An aspartate flanked by two glutamates marked out this site on a bacterial HicB family antitoxin, forming an acidic loop beside strands that carry several nonpolar side chains. The binder was a nanobody, numbered here sequentially rather than by an antibody scheme. All structures and binding outcomes were predicted by computer, not measured.

Target sequence: MTDIFEKYTYRVTWSEEDEAFVGLCSEFPSLSWLAETSEQTLKGIHYVVKDCVEAMLKNGEEIPIPIIYPITCLIFSARK

Starting nanobody: EVQLVESGGGLVKPGGSLRLSCAASGFAVGDYTMAWFRQAPGKEREFVSKITISGTTKYADSVKGRFTISRDNAKNSLYLQMNSLRAEDTAVYYCARRNITYDSVSWIWGQGTLVTVSS

Here is the predicted structure of the unmutated complex.
């Protein structure tokens, strides 16, 4: 069974100011993880989110529902 | 509960030296870009120095060659060694941590420590 945090939306971008890659998660907007390679960064933000989800579940807190991006079709792409 | 507590400020004569310290809690200083800023009375807060997670340092032109930023991951602390101090270095000095979120980039600030350079 795929864990719910694997269905979240992750982003890895380069930060010139930090001279590092920045990992982000749409569903946990306050979390970030910086590392020297994009691969390390994605792995890091993934584990931080996983740990956060596990802690929230142990505390009885609700976790975010994954954001579902609609399938883009010709009409939807034109609408923007 | 992220906290940054600066210390080491004081009164010093021109040409003197001070070492500022910033004790961090709630995070590891090695995991973030850390910086020093300063604010003189009636002026905007200005960049002084930063150190990235890889250890790369950068300095404002006005302090290059006189100030040195460093960190000690074991003590979870950030430092600023200030040499050859001048009257224009008088300011409240702030320790800062880079804060990157999905939608914004900002700094988390300490309370500041006053440095006065006077004859």
């Amino acid at each position: 069974m795929t864990d719910i945090f694997e269905k979240y939306t992750y982003r890895v971008t380069w930060s010139e100011e930090d001279e590092a890659f920045v990992g982000l998660c749409s569903e946990f907007p306050s979390l970030s993880w910086l590392a020297e390679t994009s691969e390390q960064t994605l792995k890091g933000i993934h584990y931080v989110v996983k740990d956060c989800v596990e802690a929230m579940l142990k505390n009885g807190e609700e976790i975010p529902i994954p954001i579902i991006y609609p399938i883009t079709c010709l009409i939807f792409s034109a609408r923007k | 509960e992220v906290q940054l507590v600066e210390s080491g400020g004081g009164l010093v004569k021109p040409g003197g030296s001070l070492r500022l310290s910033c004790a961090a809690s709630g995070f590891a200083v090695g995991d973030y870009t850390m910086a020093w800023f300063r604010q003189a009375p009636g002026k905007e807060r200005e960049f002084v120095s930063k150190i990235t997670i890889s250890g790369t340092t950068k300095y404002a032109d006005s302090v290059k060659g006189r100030f040195t930023i460093s960190r000690d991951n074991a003590k979870n602390s950030l430092y600023l060694q200030m040499n050859s101090l001048r009257a224009e270095d008088t300011a409240v000095y702030y320790c800062a941590r880079r804060n990157i979120t999905y939608d914004s980039v900002s700094w988390i600030w300490g309370q500041g420590t006053l440095v006065t350079v006077s004859s």

In the starting model, binder residues T33, K50, T52, T56 and R98 gathered around the target's acidic loop, E17 to E19. Binder I53 and I100 lay on the strands, and Y102 reached target L24 and P29. Each trial was compared with the parent, the best design up to that point.

## Trial 1: T52V/R98H

Binder T52, in CDR2, rested on target D18, while R98, in CDR3, lay against E17 and salt-bridged D18. T52V/R98H was a probable improvement in predicted binding and became the parent. V52 kept the D18 contact, H98 replaced the salt bridge with a hydrogen bond, and binder W107 settled against E17. Neither mutation could be credited from this pair alone.

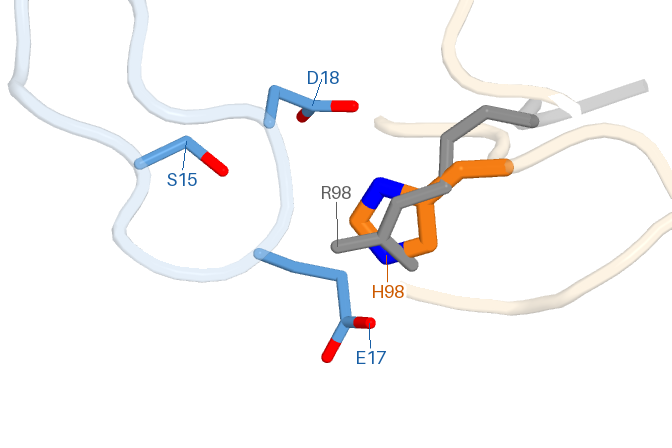
R98H beside target S15, E17 and D18, with the old side chain gray, the new one orange and target residues blue. Each close-up shows one of several predicted models, with close polar atoms joined by dashes; some don't hold up in repeat predictions, and the text doesn't count them.

## Trial 2: V52K

V52K put a long, charged side chain where the binder's valine met target D18. Predicted binding worsened greatly, and no reliable pose emerged. Lysine might seem suited to an acidic loop, but there was probably room here only for something compact.

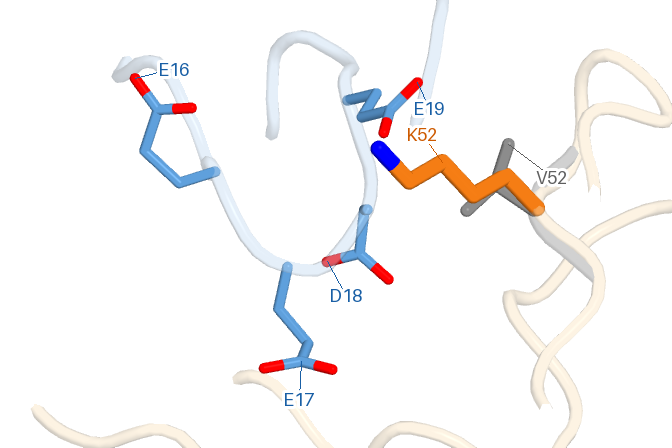
V52K laid onto the parent's pose, with target E16, E17, D18 and E19.

## Trial 3: K58Y

Binder K58 formed a salt bridge with target E19. With K58Y, binding held steady in the model, and the parent stayed. Tyrosine lay against E19 and hydrogen-bonded to it, apparently a fair exchange for the charge pair.

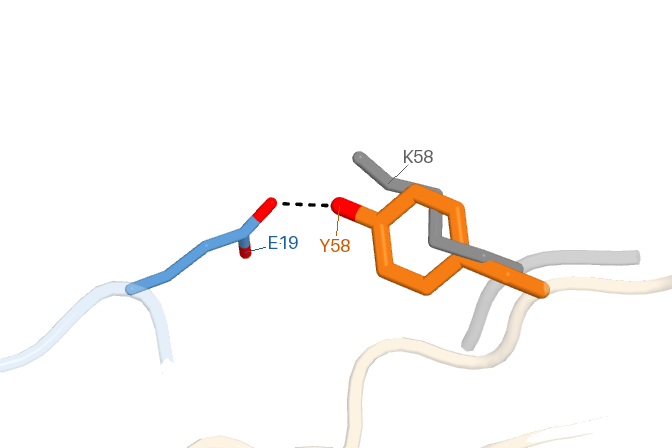
K58Y beside target E19.

## Trial 4: T33H

Binder T33, in CDR1, hydrogen-bonded to target D18. T33H was predicted to be a severe impairment, and the complex could not be placed with confidence. The ring may have been too bulky to sit where threonine's hydroxyl reached the carboxylate.

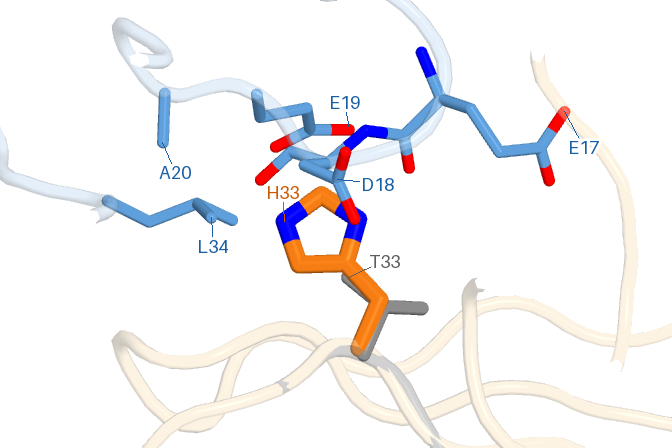
T33H laid onto the parent's pose, with target E17, D18, E19, A20 and L34.

## Trial 5: I100V

I100V trimmed a CDR3 side chain that covered target V22 and L24. Predicted binding held, and the mutation was not kept. Valine lost L24 but still touched V22, and its backbone hydrogen-bonded to target S32, suggesting that the extra reach mattered little.

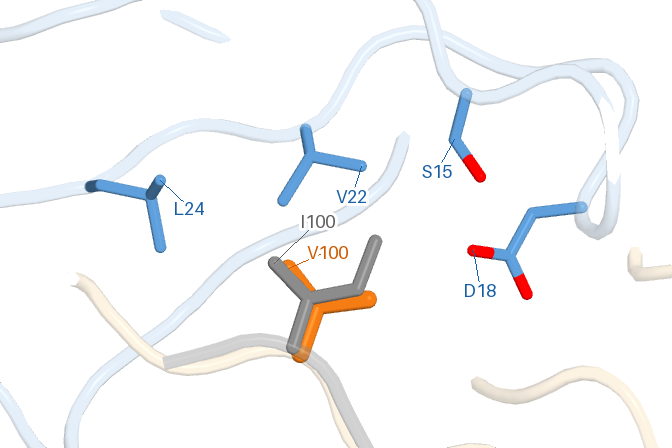
I100V with target S15, D18, V22 and L24.

## Trial 6: S54K/K58Y

Binder S54 only grazed target E36, while K58 paired with E19. When S54K/K58Y was tried, modelled binding stayed level and the parent stood. K54 took up a salt bridge to E19, Y58 hydrogen-bonded to the same glutamate, and binder I53 lost target A20. The charge pair seemed simply to have changed hands.

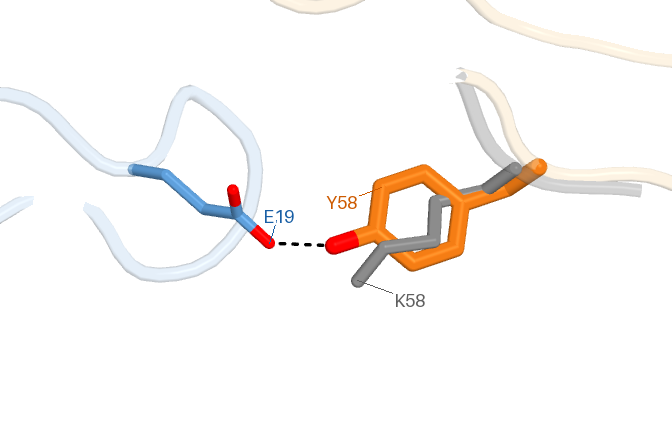
The K58Y half of the pair, with target E19.

## Trial 7: K58Y/H98R

K58Y/H98R altered both the binder lysine paired with target E19 and the histidine hydrogen-bonded to D18. The prediction was a probable wash, so neither was retained. R98 salt-bridged E17 and D18, but binder K50 lost its own bridge to E17 and W107 came away from that residue. Gains and losses plausibly cancelled.

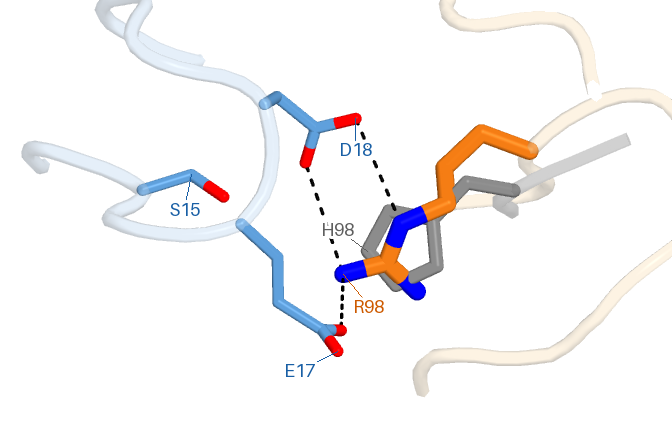
H98R with target S15, E17 and D18.

## Trial 8: Y102L

Binder Y102 spread across target R11, L24, C25, S26 and P29, with backbone hydrogen bonds to R11 and P29. With Y102L, predicted binding improved, giving a new parent. Leucine kept just L24 and P29, including the backbone bond to the proline. Elsewhere, binder I53 gained target E36 and I100 lost L24. A smaller aliphatic group may have fitted this nonpolar patch better, even though it touched less.

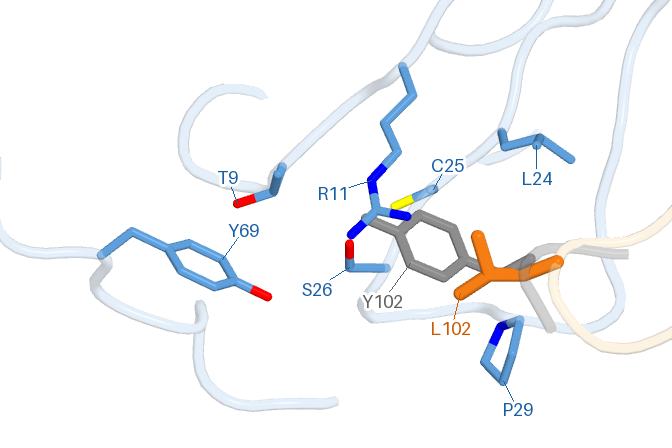
Y102L with target T9, R11, L24, C25, S26, P29 and Y69.

## Trial 9: V52T/N99D

Binder V52 sat against target D18, whereas N99 had no lasting contact with the target. With V52T/N99D, modelled binding dropped sharply, leaving no trustworthy pose. Threonine had been accommodated in the starting design, so suspicion fell on adding negative charge near an acidic site, though N99D was not tested alone.

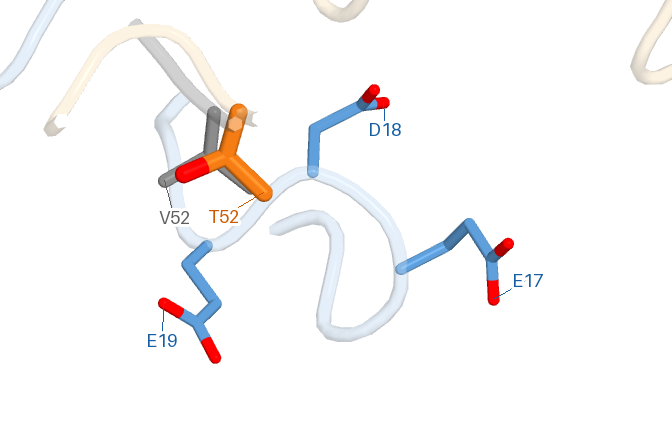
V52T with target E17, D18 and E19.

## Trial 10: S54G/L102N

Binder S54 brushed target E36, and L102 covered L24 and P29. S54G/L102N was a probable impairment in the model. N102 kept leucine's contacts and added hydrogen bonds to target R11 and the C25 backbone, yet binder I53 lost A20, A35 and E36. Either a polar amide on a nonpolar patch or a CDR2 loosened by glycine could have been responsible.

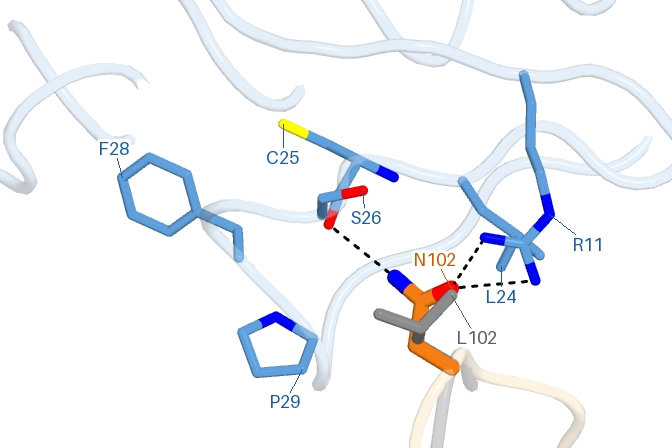
L102N with target R11, L24, C25, S26, F28 and P29.

## Trial 11: H98R

H98R, now alone, replaced the binder histidine that touched target E17 and hydrogen-bonded to D18. Computed binding held, and histidine stayed in the parent. Arginine restored the D18 salt bridge, while binder I100 gained target L34 and W107 lost E17. The two residues looked interchangeable, which pointed indirectly to T52V as the useful half of trial 1.

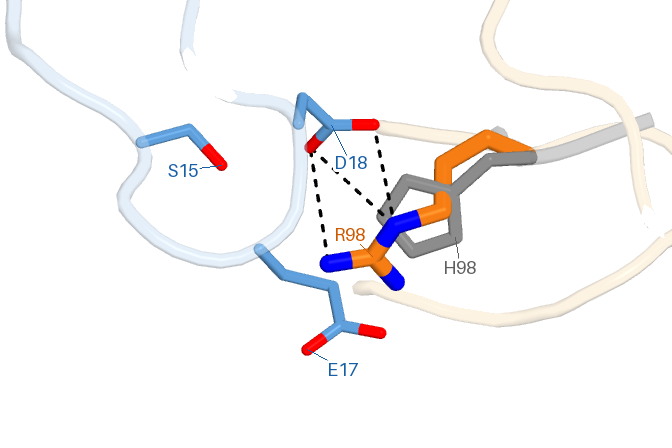
H98R beside target S15, E17 and D18.

## Trial 12: S54R

S54R lengthened the binder serine that skimmed target E36. Binding fell, according to the model. Arginine formed a salt bridge with target E19, but binder I53 again lost A20, A35 and E36. The new charge pair probably did not repay that packing, less of which had been disturbed with lysine here in trial 6.

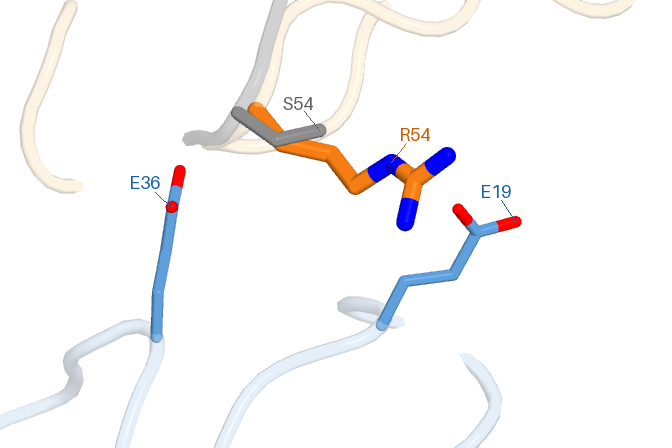
S54R with target E19 and E36.

## Trial 13: K50S

Binder K50 held target E17 through a salt bridge and a hydrogen bond to its backbone. K50S was a large predicted impairment, with no dependable pose. Serine was presumably too short to reach that backbone, and it offered the carboxylate no countercharge.

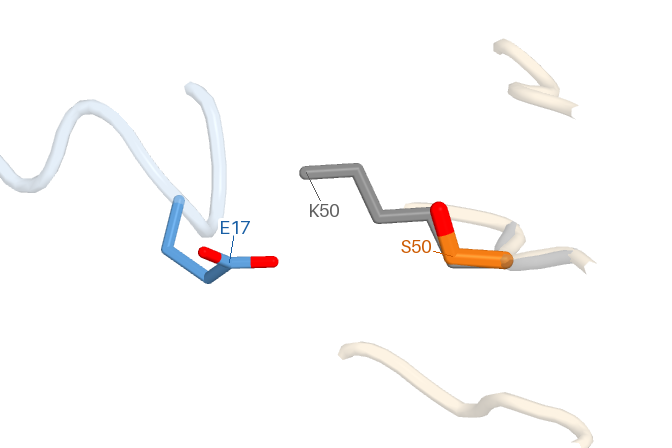
K50S laid onto the parent's pose, with target E17.

## Trial 14: T56R

T56R changed a binder threonine that by now made only glancing contact with target E19. Predicted binding was about the same, and the parent remained. Arginine salt-bridged E19, but binder K58 already served that glutamate, so another partner may have added little.

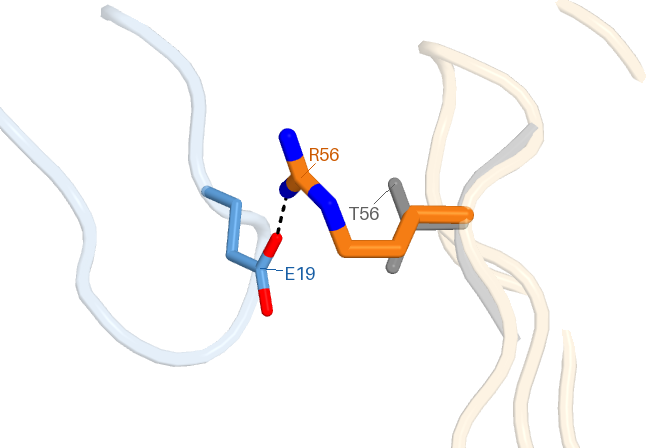
T56R beside target E19.

## Trial 15: I53Y

Binder I53 nestled against target A20, L34, A35 and E36. When I53Y was tried, modelled binding dropped. Tyrosine lost E36, kept the others and hydrogen-bonded to the L34 backbone. The flat ring likely matched this surface less well than a branched aliphatic chain, despite the added bond.

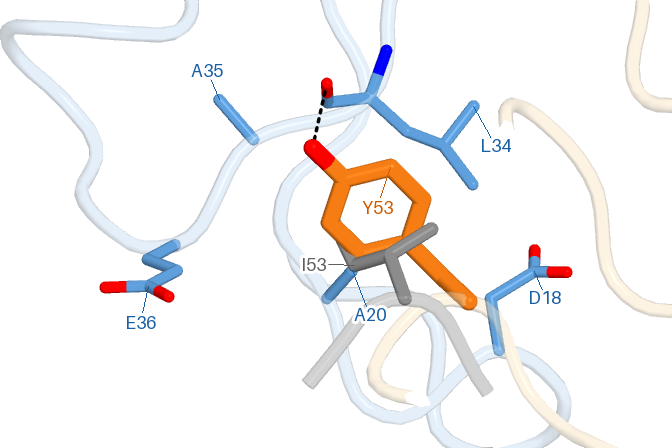
I53Y with target D18, A20, L34, A35 and E36.

## Trial 16: S104G

Binder S104, in CDR3, made no persistent contact with the target. S104G was a probable improvement in predicted binding and was kept. Glycine made none either, so its contacts did not explain the gain. It may have let the loop adopt a more comfortable backbone conformation.

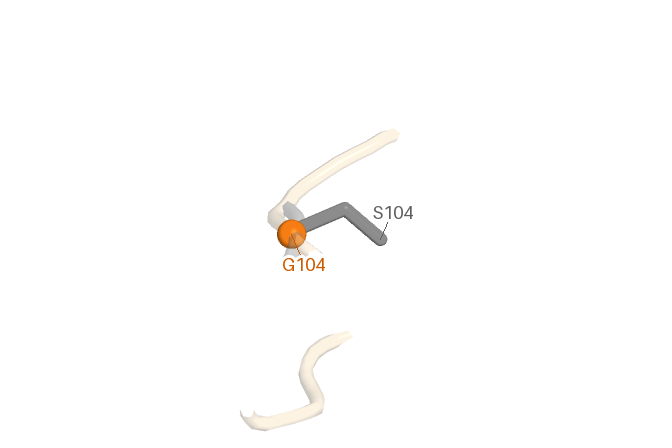
S104G, with no target residue near enough to draw.

## The final design

The best design came from trial 16 and carried T52V/R98H/Y102L/S104G. Its predicted binding was far better than the starting nanobody's, and its interface was modelled with confidence.

Final nanobody: EVQLVESGGGLVKPGGSLRLSCAASGFAVGDYTMAWFRQAPGKEREFVSKIVISGTTKYADSVKGRFTISRDNAKNSLYLQMNSLRAEDTAVYYCARHNITLDGVSWIWGQGTLVTVSS

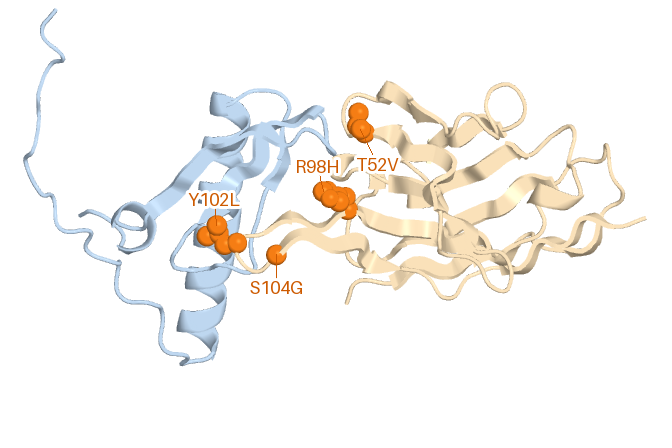
The whole final complex, with the target pale blue, the binder pale orange and side chains that differ from the start as orange spheres.

## What the target wanted

At the acidic loop, the predictions favored a lysine at binder position 50 to hold target E17, and compact residues against D18: a hydrogen-bonding threonine at 33 and a valine at 52. Binder position 98 accepted histidine or arginine, and 58 accepted lysine or tyrosine opposite target E19.

Across the nonpolar surface they favored branched aliphatic side chains: binder I53 on target A20, L34 and A35, isoleucine or valine at 100 on V22, and L102 on L24 and P29. CDR3 also made backbone hydrogen bonds to target S32 and P29, and fared better with glycine at 104.

The predictions argued against bulk at binder positions 33, 52 and 53, against shortening K50 and, less certainly, against an acid at 99. Extra positive charge toward target E19 brought no predicted gain, and new polar bonds were a poor trade wherever the packing at binder position 53 was substantially disturbed.